The target is a nucleotidyltransferase domain-containing protein from unclassified Caldilineaceae.

Target sequence: MPFDTSVLDEAIERRSKRLEEERKRLFAQTISLLDKHSCHFGIRSAYIFGSLAQPRRFREHSDVDIAIETSRPELLTEAIGRFSSLLERDVDLVDLSVVPFADRIRREGVPWTPKSS

Starting nanobody, numbered sequentially along the chain: EVQLQASGGGLVQAGGSLRLSCAASGRISRRSYLAWFRQAPGKEREFVTAIMWNKDITSYTDSVKGRFTISRDNAKNTVYLEMNSLKPEDTAVYYCATGDTTASVTGSWEDSFKYWGQGTQVTVSS

All structures and binding outcomes here are computed, and none has been measured.

Trial 1. With I57F+T101N in place, predicted binding rises sharply. In CDR2, the binder's I57 lies against the target's F49 and F101. F57 keeps both and also reaches the target's R104 and I105, plausibly because a broad ring covers more of this largely nonpolar patch. In CDR3, N101 stays on the target's V94 but trades contact with V99 for a hydrogen bond to the L93 backbone. Elsewhere, the binder's N54 gains hydrogen bonds to the target's D63 and D92, while its T58 loses one to R104. Neither mutation can take sole credit. Both enter the template, the best design so far, on which each new trial is built.

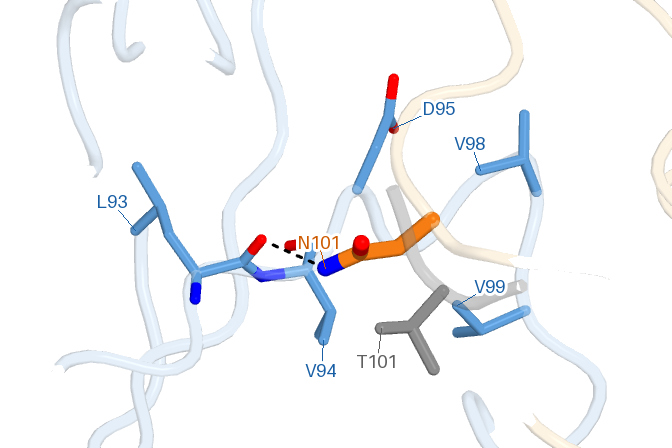
T101N near the target's L93, V94 and V99, with the old side chain gray, the new one orange and target residues blue. Dashes in these pictures mark polar contacts in a single prediction; the text goes by what most predictions agree on, which may be fewer bonds.

Trial 2. Once F57L+S59Y is in the sequence, predicted affinity is much lower. Leucine removes the ring at binder position 57. Tyrosine puts a large ring where the small S59 touches the target's F101 and hydrogen bonds to the P100 backbone. The variant has no reliable modelled pose, so crowding at position 59 is only a possible explanation. The template is unchanged.

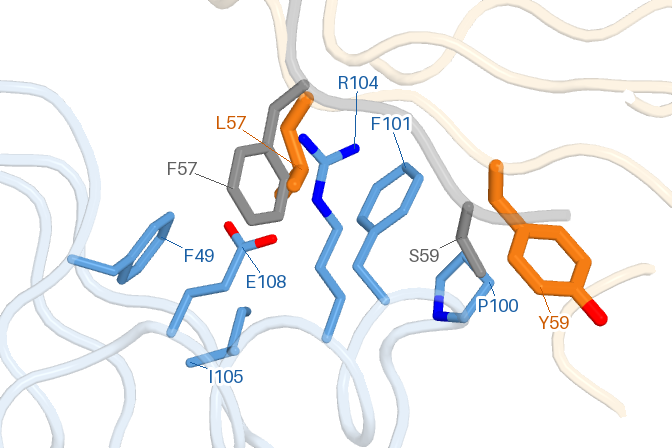
F57L+S59Y with the target's F49, P100, F101, R104 and I105.

Trial 3. Within the binder, the I51T+N54P change greatly decreases predicted affinity for the target. The binder's I51 only grazes the target's F101, whereas N54 hydrogen bonds to D63 and D92. Proline cannot donate such bonds and restricts the CDR2 backbone, and threonine may support the loop less well than isoleucine. No dependable complex emerges to test either idea, and both mutations are dropped.

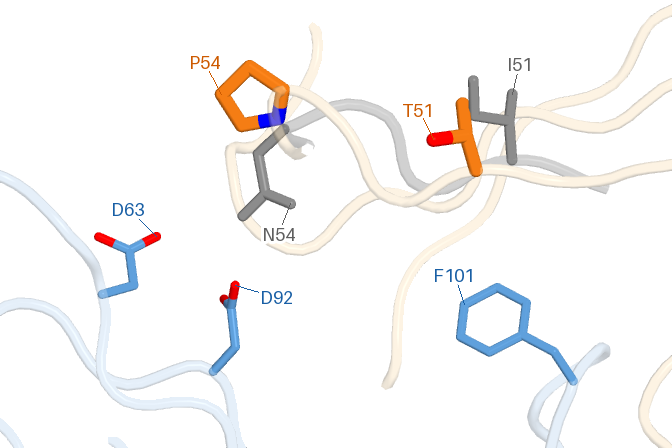
I51T+N54P with the target's D63, D92 and F101.

Trial 4. The R31A+M52L variant is predicted to bind far less avidly than the template. In CDR1, the binder's R31 touches the target's I80, hydrogen bonds to the V91 backbone and forms a salt bridge with D92. Alanine has neither its reach nor its charge. The binder's M52 rests on the target's F49 and F101, where branched leucine might fit less easily than flexible methionine. The variant's placement is too uncertain to tell which matters, and the template stands.

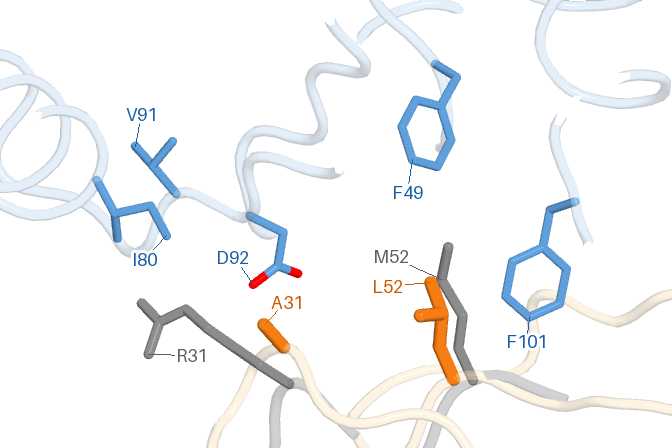
R31A+M52L with the target's F49, I80, V91, D92 and F101.

Trial 5. As for A50I+S112F, this binder is expected to hold the target much more loosely. Both mutations enlarge small residues that already touch the target: A50 in CDR2 meets P100 and F101, and S112 in CDR3 hydrogen bonds to the V98 backbone. Extra hydrophobic bulk helps only where there is room, and there may be little here. With no trustworthy pose, that remains an inference. Neither mutation is kept.

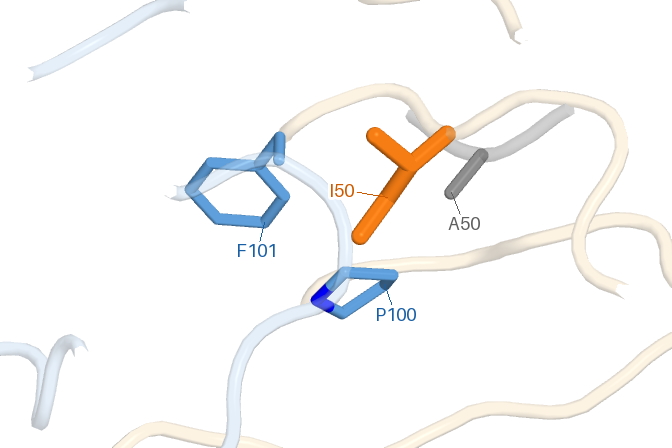
A50I beside the target's P100 and F101.

Trial 6. With T58N+S59T in place, predicted binding rises. The binder's N58 keeps the backbone hydrogen bond to the target's R104 and adds a second bond to that residue, as suits an amide oxygen facing arginine. T59 gives up serine's hydrogen bond to the target's P100 backbone but lies against both P100 and F101, a reasonable use of one extra methyl group. The pair comes out ahead even though the binder's R30 loses its salt bridge to the target's D92. Both mutations join the template.

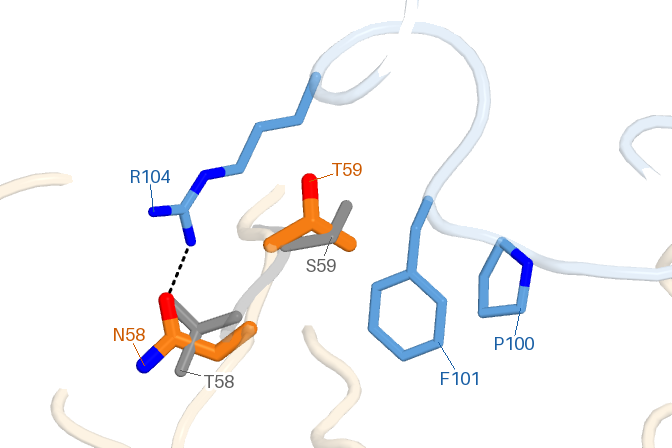
T58N+S59T with the target's P100, F101 and R104.

Trial 7. Once Y33F+S112W is in the sequence, computed affinity is far lower. In CDR1, the binder's F33 retains tyrosine's contacts with the target's V99, P100 and F101, but has no hydroxyl to bond to the V98 backbone. W112 also forfeits a hydrogen bond to that backbone and instead covers V98, V99 and P100. Meanwhile, the binder's W109 loses the target's V98 and V99, and its F113 loses P100, although the R30 salt bridge returns. The new tryptophan may be displacing its neighbors, a reminder that one residue's added contacts can come at the expense of others. The template stays.

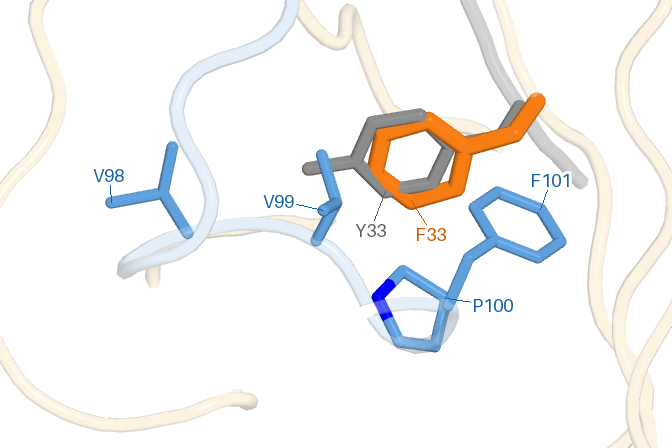
Y33F beside the target's V98, V99, P100 and F101.

Trial 8. Within the binder, the F57L+V105P change sharply decreases predicted affinity. L57 still reaches the target's F101, R104 and I105, but both it and the binder's M52 lose F49. In CDR3, V105 touches the target's V98, whereas proline makes no lasting contact and may reshape the loop. The binder's F113 also leaves the target's P100. Regaining the salt bridge from R30 to the target's D92 apparently cannot offset this thinner nonpolar packing, and the pair is discarded.

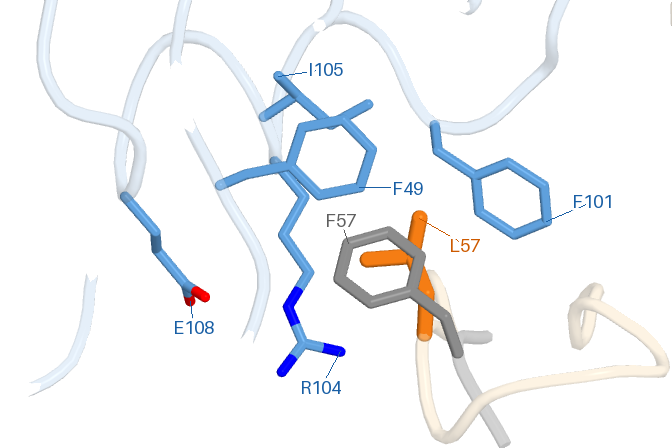
F57L with the target's F49, F101, R104 and I105.

Trial 9. The R31A+N101T variant is likely to bind about as well as the template. A31 loses arginine's hydrogen bond to the target's V91 backbone and no longer holds any steady contact. The restored T101 touches the target's V94 and V99, where asparagine touches only V94, and makes a backbone-to-backbone hydrogen bond with D95. The binder's A50 and F113 lose the target's P100, and S112 loses its bond to V98.

Gains and losses may cancel here. R31 is evidently dispensable in this setting, which casts suspicion on M52L in trial 4 without proving it responsible. The template keeps R31 and N101.

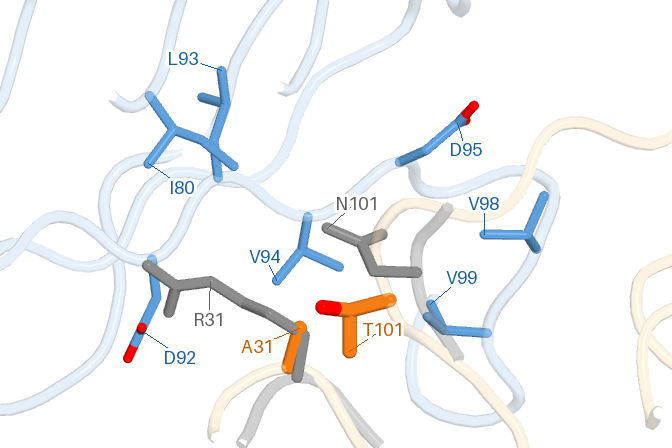
R31A+N101T with the target's D92, V94, D95 and V99.

Trial 10. With R30N+N58W, the binder is expected to hold the target more loosely. Neither R30 in this template nor its replacement N30 contacts the target consistently. W58 preserves the backbone hydrogen bond to the target's R104 but loses the additional bond that asparagine makes. That is the clearest structural loss, though removing a positive charge near the target's aspartates could also contribute. The binder's R31 gains contact with the target's I80, but the variant is not adopted.

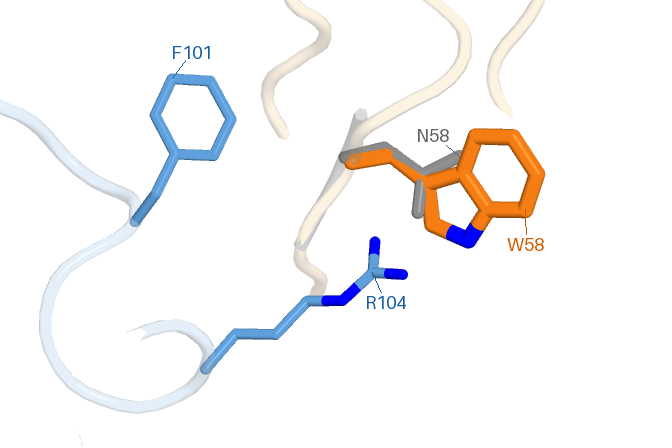
N58W beside the target's F101 and R104.

Trial 11. With V105W+W109H in place, predicted binding stays about level. The binder's W105 leaves the target's V98 and touches P73 instead. The smaller H109 keeps the target's V99 and P100 but also gives up V98. The binder's Y33 loses its hydrogen bond and F113 its contact with P100, while the R30 salt bridge to the target's D92 returns. New contacts may balance the lost ones, suggesting some latitude in this part of CDR3. The template remains as it is.

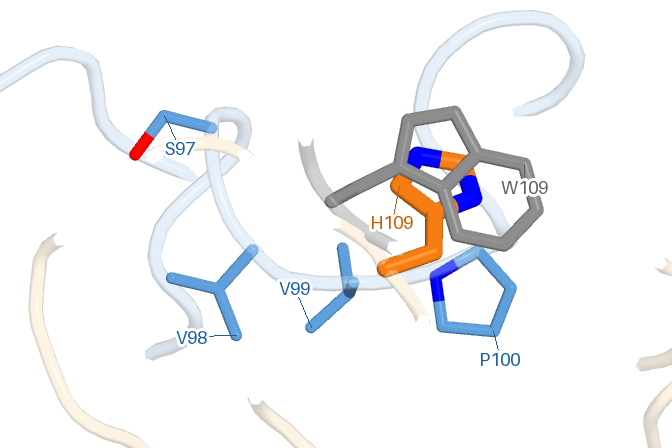
W109H beside the target's V98, V99 and P100.

Trial 12. Once M52K+T102H is in the sequence, predicted affinity is much lower. Lysine brings a charge to where the binder's M52 lies against the target's F49 and F101, and taking a charge out of water is usually costly. Histidine enlarges the binder's T102, which only brushes the target's T77. The lysine is the more obvious suspect, but no convincing pose is available to support that reading. Both mutations are left behind.

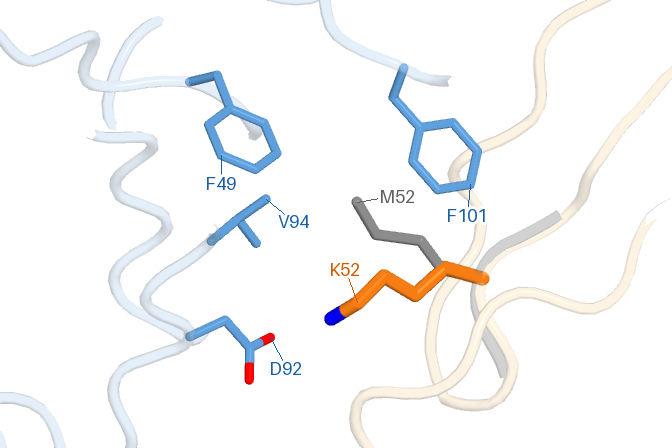
M52K, laid onto the template's pose, with the target's F49, D92, V94 and F101.

Trial 13. Within the binder, the F57L+W109L change greatly decreases computed affinity. This time L57 touches the same target residues as phenylalanine, but L109 keeps only P100, losing V98 and V99. The binder's M52 loses the target's F49, Y33 loses its bond to V98, and F113 loses P100. Shrinking two aromatic side chains probably leaves the interface less well filled. All three F57L variants fare poorly, though each carries a second mutation. The template retains F57 and W109.

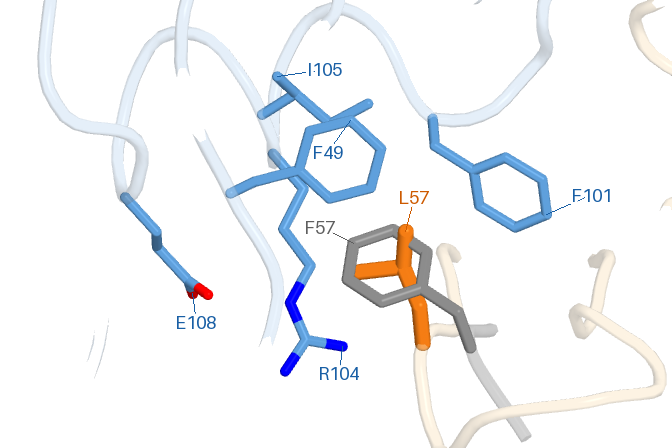
F57L among the target's F49, F101, R104 and I105.

Trial 14. The I51N+N101L variant is predicted to bind far less avidly than the template. The mutated residues' contacts hardly change: N51 still skims the target's F101, and L101 still touches V94. Elsewhere, the binder's N58 loses a hydrogen bond to the target's R104, and F113 loses P100. These changes do not readily explain so large a drop. Since both variants with a polar residue at binder position 51 fare badly, I51 may help support CDR2. Neither mutation carries forward.

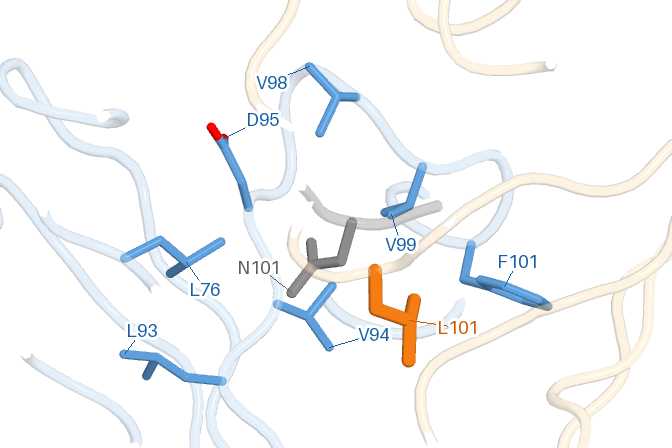
N101L with the target's L93, V94, D95 and V99.

Trial 15. As for F57W+S112R, this binder is expected to hold the target much more loosely. W57 reaches the same target residues as F57, so its larger ring finds no new partner. R112 touches the target's V98 but loses serine's hydrogen bond to its backbone. As in trial 7, the binder's W109 loses V98 and V99, and F113 loses P100. Seeing the same losses with two chemically different large residues suggests that space at position 112 is limited. The template is unchanged.

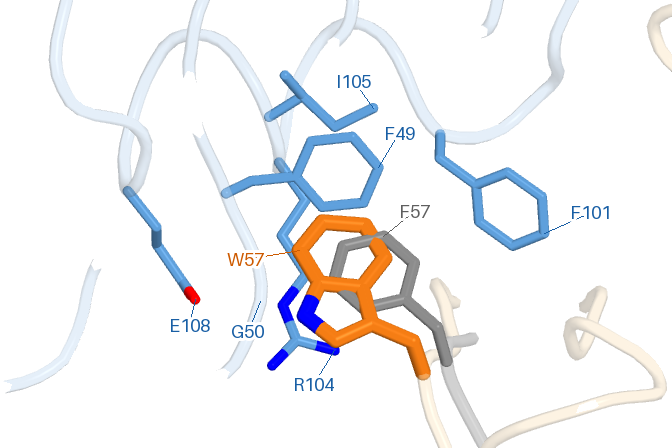
F57W with the target's F49, F101, R104 and I105.

Trial 16. With F57W+T59R in place, predicted binding falls steeply. The binder's T59 fits against the target's P100 and F101. Arginine brings length and charge to that nonpolar spot, near the target's own R104, while tryptophan adds bulk close by. There is no credible pose to inspect, but crowding would be consistent with the S59Y variant too. Both mutations are set aside.

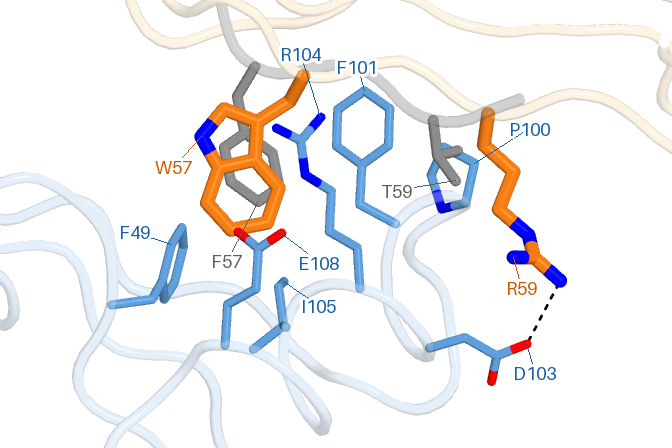
F57W+T59R with the target's F49, P100, F101, R104 and I105.

Trial 17. Once Y33M+N101T is in the sequence, predicted affinity is higher. The binder's M33 keeps the contacts with the target's V99, P100 and F101 while losing the hydrogen bond to V98. That bond is therefore not essential, and flexible methionine may suit this nonpolar surface. As in trial 9, T101 adds contact with the target's V99 and a backbone hydrogen bond with D95. The binder's R30 also regains its salt bridge to D92. The two mutations' contributions cannot be separated, and both enter the template.

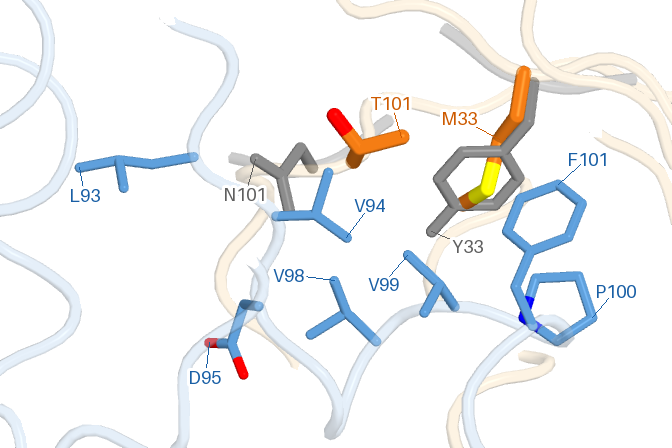
Y33M+N101T with the target's V94, D95, V99, P100 and F101.

The best design overall is this template, which carries Y33M+I57F+T58N+S59T, with position 101 back at its original threonine. It is predicted to bind far better than the starting nanobody, and its interface is modelled with confidence.

Final sequence: EVQLQASGGGLVQAGGSLRLSCAASGRISRRSMLAWFRQAPGKEREFVTAIMWNKDFNTYTDSVKGRFTISRDNAKNTVYLEMNSLKPEDTAVYYCATGDTTASVTGSWEDSFKYWGQGTQVTVSS

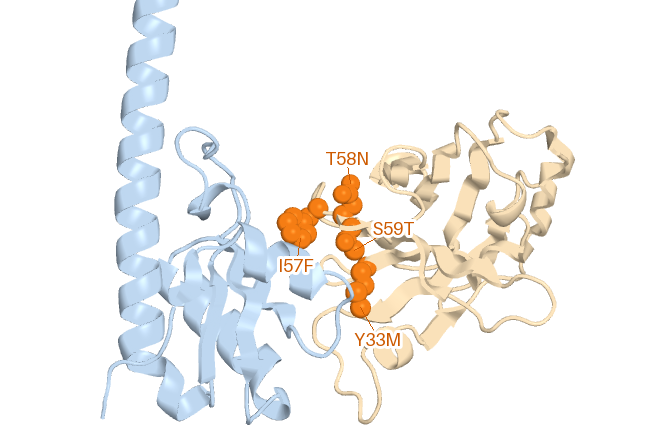
The whole final complex, with the target pale blue, the binder pale orange and side chains that differ from the start as orange spheres.

The predictions favor a binder that closely covers the target's nonpolar V98 to F101 loop and the neighboring F49 and I105. The preferred arrangement has phenylalanine at binder position 57, methionines at 33 and 52, and small residues at 50, 59 and 112. The binder's F47, W109 and F113 add packing on the target's P100, while its T101 meets V94, D95 and V99. Around this core, the models favor complementary polar groups: the binder's N58 for the target's R104, and its R30, N54 and K55 for the acidic cluster of D63, D65 and D92.

Binder positions 31, 105 and 109 show some tolerance, depending on the substitution and its partner. The predictions disfavor variants with bulk at 50, 58, 59 or 112, a polar residue at 51, leucine or lysine at 52, proline at 54 or 105, leucine at 109, or leucine or tryptophan at 57. Because every mutation is tested as part of a pair, these are cautions about combinations, and none isolates the effect of a single residue.